# A helical minibinder for a Paramecium Par3/HAL domain

The target was a Par3/HAL N-terminal domain-containing protein from Paramecium, of which the sequence used here may be a single domain.

Target sequence: MKIEVHIKDKQFAINCGDGLQKVKWLGDVAIFRHSHFYSQINSTTKGIKLENGEMVDLNAIISSTLAENTHVWVVLKEDLEAMGMDAKQQQQQHKRPITAVSRRK

The site combined a helical surface bearing aromatic side chains with neighbouring strands and polar loops. The binder was an 83-residue helical miniprotein.

Starting binder sequence: SEEEENFRVLTPRIAARLLDKADEAKKNLKSLKDKARAIIRIVRDIARENGITRLSQLKVLAFLAMGVDERLIRNKNKILKLL

In silico complex, binder last:
């Protein structure tokens, strides 16, 4: 069975054989392929997402949770950090009306 | 290309077995030297089981086994000399 794995701006058709590996394995192979042919990725697989944004259990068996030719997206450490930055920016809005300090002159 | 052809030694079975053994070794060992020796032993064992003899192909197995471990990657050329 084959899964379409998206990682950064690349997409790989990854052959899983019978799909008896864990879902995390898809991310690990995609990271390795990206590092081998394009640029180094220094993150482990932090998650696997479906097109609708749902996270797949990394410990689930591929054939039990994904259909042939399903598209998935690898979540990397930098992706999680960007999500944290976005949440922090939302929390900082308008705690004080005059946080934009006027300049001298 | 030759690099894509070398990459084809990573069948799903080989890649899964290699990652399982390498991840266990990296979890259980502390020193860079012990991890590197274990990785090279795992690569040699899997290569022997599957008739893989070309150095370029052994390097592909070794790189997969090193994964994203920063110290292993930093020292990859030294570790590859153990092949």
């Amino acid at each position: 069975m084959k899964i379409e794995v998206h990682i950064k701006d690349k997409q790989f058709a990854i052959n899983c054989g019978d799909g008896l590996q864990k879902v995390k394995w898809l991310g690990d192979v995609a990271i390795f392929r990206h590092s081998h042919f394009y640029s180094q990725i220094n993150s482990t697989t932090k998650g696997i997402k479906l097109e609708n944004g749902e996270m797949v259990d990394l410990n689930a068996i591929i054939s039990s949770t994904l259909a042939e030719n399903t598209h998935v997206w690898v979540v990397l450490k930098e992706d999680l950090e960007a999500m944290g930055m976005d949440a922090k920016q939302q929390q900082q809005q308008h705690k004080r009306p005059i946080t934009a300090v006027s300049r001298r002159k | 290309s030759e690099e894509e052809e070398n990459f084809r030694v990573l069948t799903p079975r080989i890649a899964a077995r290699l990652l399982d053994k390498a991840d266990e070794a990296k979890k259980n060992l502390k020193s860079l030297k012990d991890k590197a020796r274990a990785i090279i032993r795992i690569v040699r064992d899997i290569a022997r089981e599957n008739g893989i003899t070309r150095l370029s192909q052994l390097k592909v197995l070794a790189f997969l086994a090193m994964g994203v471990d920063e110290r292993l990657i930093r020292n990859k050329n030294k570790i590859l000399k153990l092949l």

All structures were computed, and every binding outcome came from a prediction, not a measurement.

Target W25, D28, V29, F32, H36 and F37 lined the helical surface, flanked by N15 to G17 and Q40 to K46. Each variant made one replacement in the reference, meaning the best design so far, which was initially the starting binder.

## Helix 2 and the surface around target W25

For binding to the target, A15G was predicted to be detrimental. Binder A15, in helix 2, had only grazed target W25, yet the glycine variant could not be placed on the target with confidence. Glycine removes the methyl group and tends to loosen helices, and either effect may have contributed.

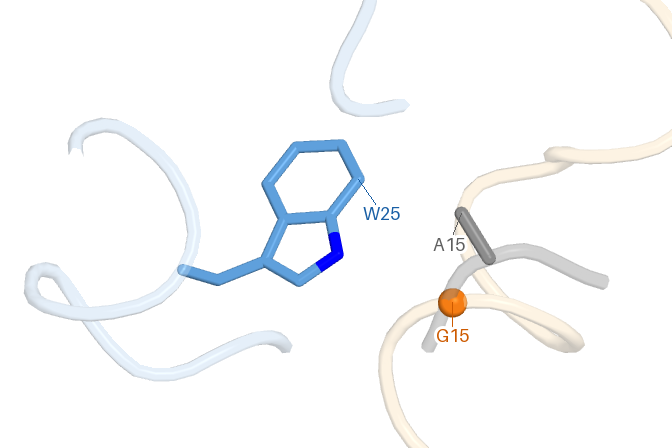
Binder A15G beside target W25, with the old side chain in gray, the new one in orange and the target in blue. Throughout, dashed lines are the polar contacts of just the one model drawn; a bond that most other predictions lack is treated as absent in the text.

With P12H in place, the binder was expected to bind far worse. P12, also in helix 2, had rested against target N15, C16 and G17, whereas histidine gave no reliable complex. The compact proline ring probably suited this stretch better than a larger, polar ring.

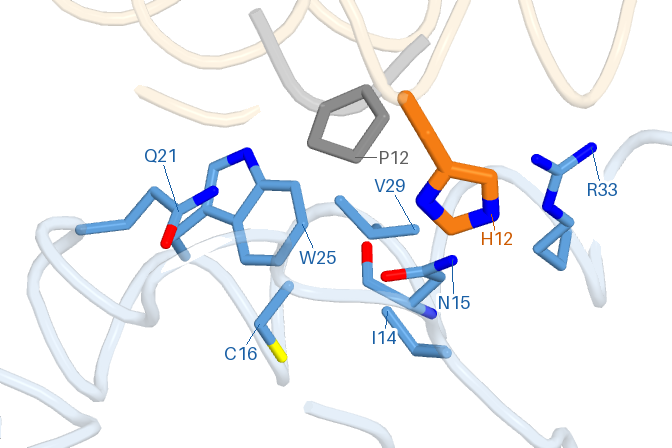
Binder P12H among target residues including N15, C16, Q21 and W25.

When L19F was put into helix 2, predicted affinity fell sharply. The leucine had lightly touched target W25, D28 and V29, and with phenylalanine the binder's placement became uncertain. Light contact need not mean spare room, and a rigid aromatic ring may not have fitted.

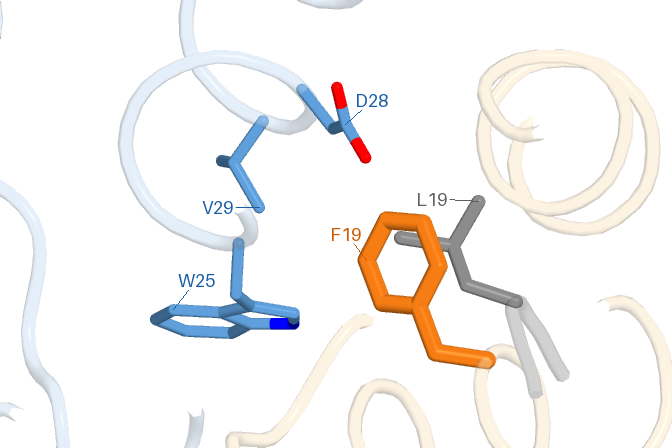
Binder L19F with target W25, D28 and V29.

## Helix 4 and target F32

In the model, the F63A variant engaged the target less strongly than the reference did. F63, in binder helix 4, had lain against target F32. With alanine, the binder shifted position and residue 63 merely brushed target W25, suggesting that the aromatic contact had helped to orient the helix.

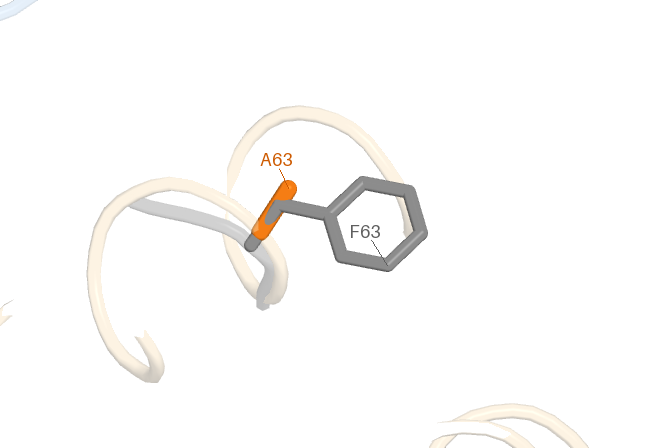
Binder F63A, with the old binder laid onto the new pose and no target residue near enough to draw.

With L64F, the binder was predicted to bind far less tightly. The neighbouring L64 had also met target F32, but the variant had no dependable binding arrangement. Since both side chains are hydrophobic, size or shape was the likely difficulty.

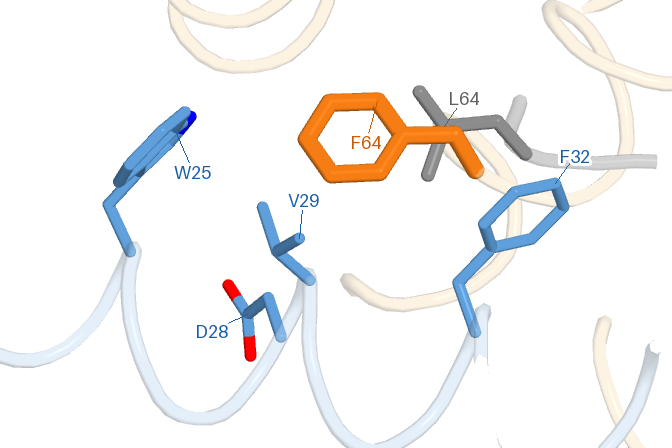
Binder L64F with target W25, D28, V29 and F32.

## The flanks of the site and the binder loop

For predicted binding, P12Q was strongly detrimental. Proline's fit against target N15 to G17 gave way to an uncertain complex. Flexible glutamine fared much as histidine had, which suggested that this helix 2 position needed compactness, proline's backbone constraint, or both.

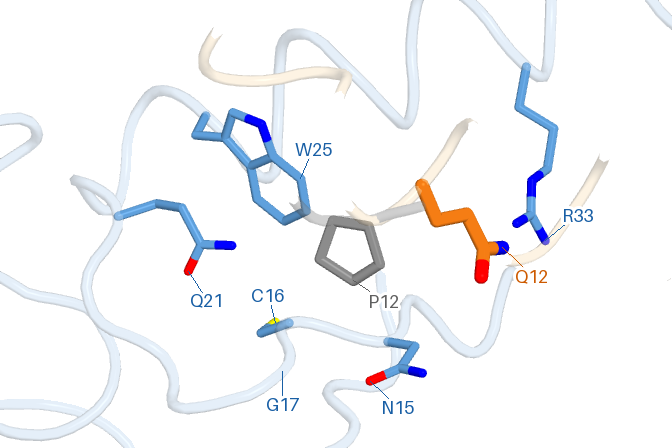
Binder P12Q laid onto the earlier design's pose, near target N15, C16, G17 and W25.

With V68T in place, the binder was expected to bind much worse. V68, in helix 4, had nestled against the target loop at N42, S43 and T44, and no convincing placement emerged for the variant. Threonine is close to valine in size but exchanges a methyl for a hydroxyl, so nonpolar character seemed to matter even beside a polar loop.

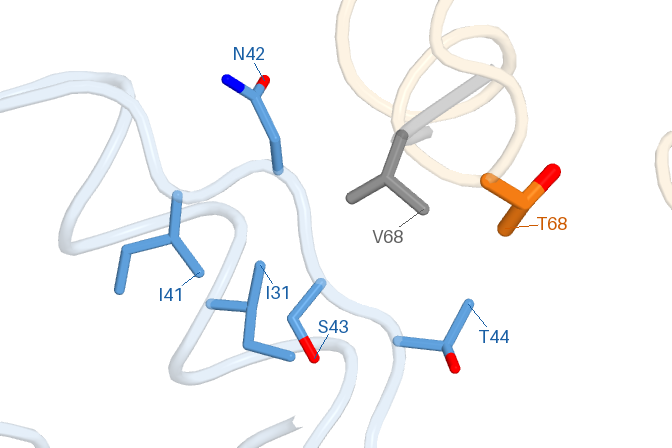
Binder V68T laid onto the earlier design's pose, with target I31 and I41 to T44.

When L10A was introduced, computed affinity dropped steeply. L10 had reached target F32 from the loop between binder helices 1 and 2, and shortening it left the complex poorly defined. Alanine was probably too short to cover the aromatic ring.

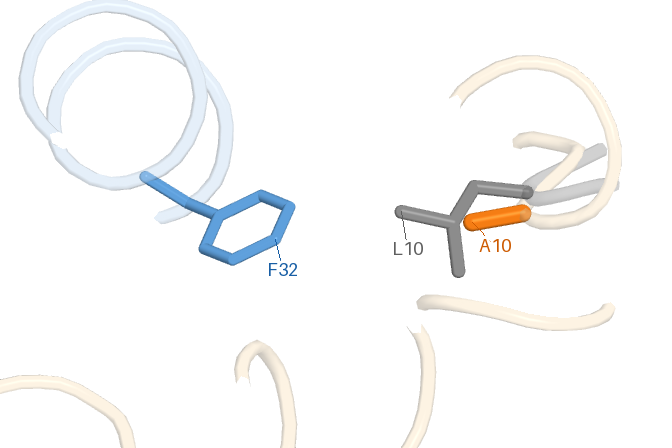
Binder L10A laid onto the earlier design's pose, beside target F32.

The V68L variant was predicted to engage the target far less strongly than the reference. Where valine had fitted against target N42 to T44, leucine yielded no trustworthy arrangement. Taken with V68T, this implied a need for valine's short, branched shape as well as its hydrophobicity. The starting binder remained the reference.

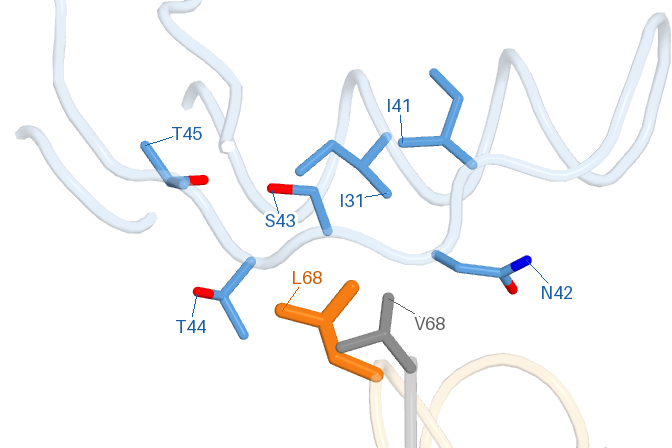
Binder V68L laid onto the earlier design's pose, with target I31 and I41 to T45.

## Helix 1 and the aromatic patch

With F7L, the binder was predicted to bind far more tightly. F7, in helix 1, had contacted target F32, R33, H36 and F37, and leucine kept all but R33. Elsewhere, binder L19 settled against target D28, while binder E70 met target S43 and formed a salt bridge with K46. Binder V60 lost its contact with target F32, as did binder V68 with target T44.

The smaller hydrophobic side chain may have let the whole binder seat differently while still covering the aromatic patch. F7L was carried forward in the new reference.

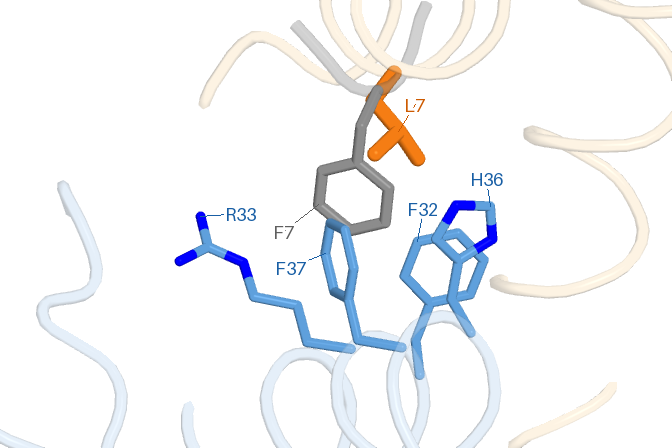
Binder F7L with target F32, R33, H36 and F37.

## The junction of helices 4 and 5

For binding to the target, G67L was computed to be detrimental. G67, in helix 4, had made only glancing contact with target D28 and T44. Leucine pressed against target I31 and F32, binder V60 regained target F32, and binder F63 reached target S35. These added contacts did not explain the loss, and they showed that more packing need not make a better design.

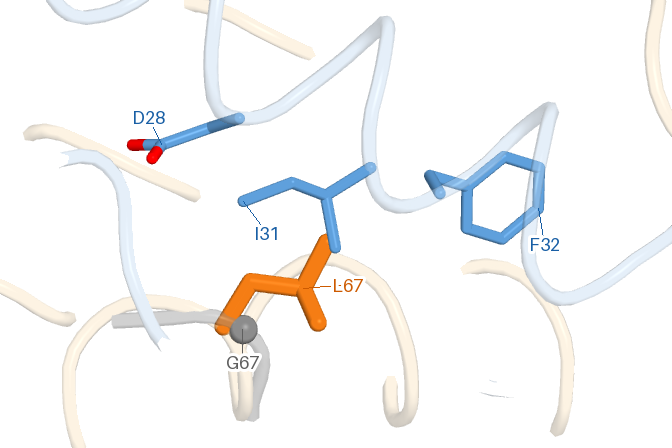
Binder G67L with target D28, I31 and F32.

With E70Q in place, the binder was expected to bind worse. E70, in helix 5, had lain against target S43 and paired with the positive charge of K46. Glutamine instead made a hydrogen bond to the backbone of target N42. It has much the same size but no charge, and the new bond apparently did not make up for the salt bridge.

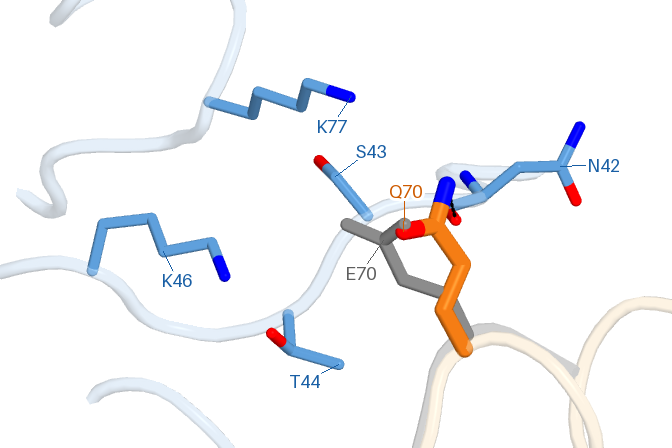
Binder E70Q with target N42, S43, T44, K46 and K77.

## Helices 1 and 2 along the target's helical surface

When L7S was put into the binder, predicted affinity fell greatly. Leucine had covered target F32, H36 and F37, whereas serine scarcely reached F37. Smaller was therefore not simply better at position 7. The comparison of phenylalanine, leucine and serine pointed to a medium-sized hydrophobic side chain.

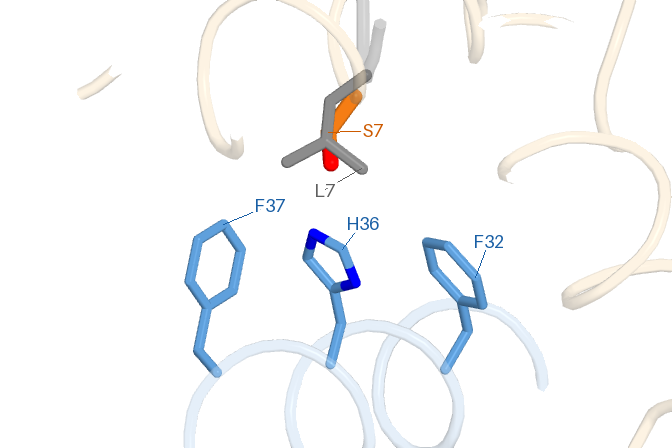
Binder L7S with target F32, H36 and F37.

The modelled A16I variant engaged the target much less strongly than the reference did. A16, in helix 2, had sat against target Q21, and isoleucine left the binder without a reliable position. Its branched bulk may have prevented the helix from approaching closely.

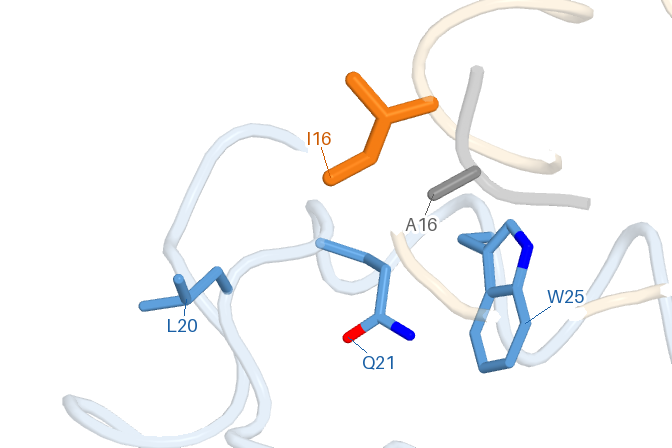
Binder A16I with target L20, Q21 and W25.

With A15K, the binder was predicted to bind far less tightly. In the reference, which carried only F7L, A15 rested against target W25, but the lysine variant could not be confidently positioned. A long, charged side chain was probably hard to accommodate so close to the indole ring.

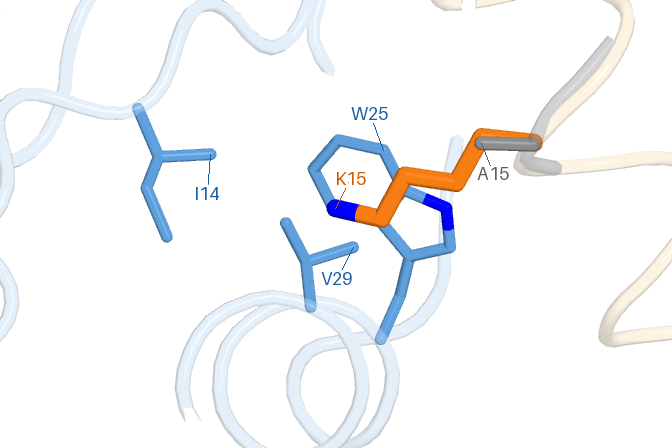
Binder A15K laid onto the earlier design's pose, with target I14, W25 and V29.

For binding to the target, A15T was predicted to be beneficial. Threonine preserved alanine's packing against target W25 and added a hydrogen bond to it. Farther away, binder E70 gained a salt bridge with target K77 and lost its contact with S43. Set beside glycine and lysine, threonine seemed to offer enough bulk to meet W25 without crowding it, together with a well-placed hydroxyl, although the change around E70 may also have helped. A15T was kept.

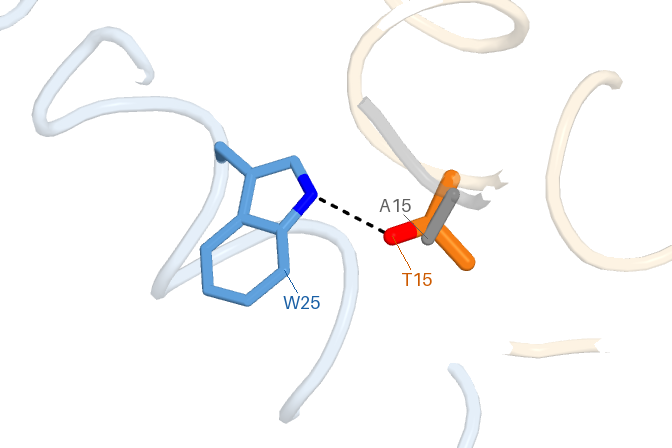
Binder A15T beside target W25.

## The interface as a whole

The best design of the series carried F7L and A15T. It had a confidently modelled interface and was predicted to bind far better than the starting binder.

Final binder sequence: SEEEENLRVLTPRITARLLDKADEAKKNLKSLKDKARAIIRIVRDIARENGITRLSQLKVLAFLAMGVDERLIRNKNKILKLL

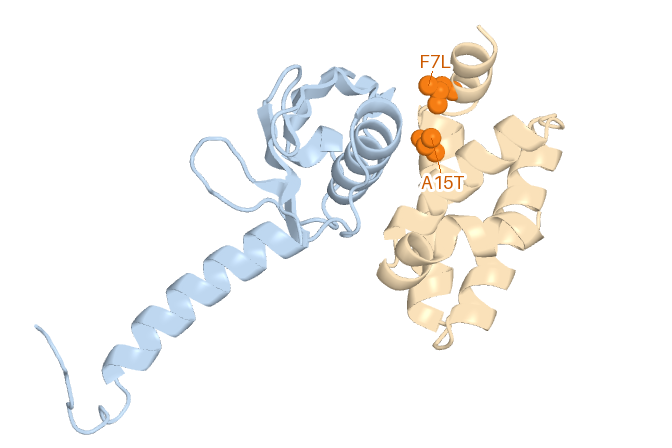
The whole final complex, with the target in pale blue, the binder in pale orange and the side chains that differ from the start as orange spheres.

The predictions favored a binder that covered the target's aromatic surface with hydrophobic side chains of closely matched size. Leucine at binder position 7 suited target F32, H36 and F37, while binder L10, F63 and L64 gathered around F32. Along helix 2, they favored proline at 12 against target N15 to G17, threonine at 15 to pack and hydrogen-bond with W25, alanine at 16 against Q21, and leucine at 19 against W25 and D28.

Toward the other flank, they favored a negative charge at binder position 70, facing target K46 and K77. Valine was preferred at binder position 68, although it was varied only in the starting binder and was not among the final design's main contacts.

The changes to avoid, by these predictions, were large side chains at binder positions 12, 15, 16 and 67, aromatic rings at 19 and 64, and a polar or longer residue at 68. Cutting positions 7, 10 or 63 down to a small residue, placing glycine at 15 and removing the charge at 70 were also disfavored.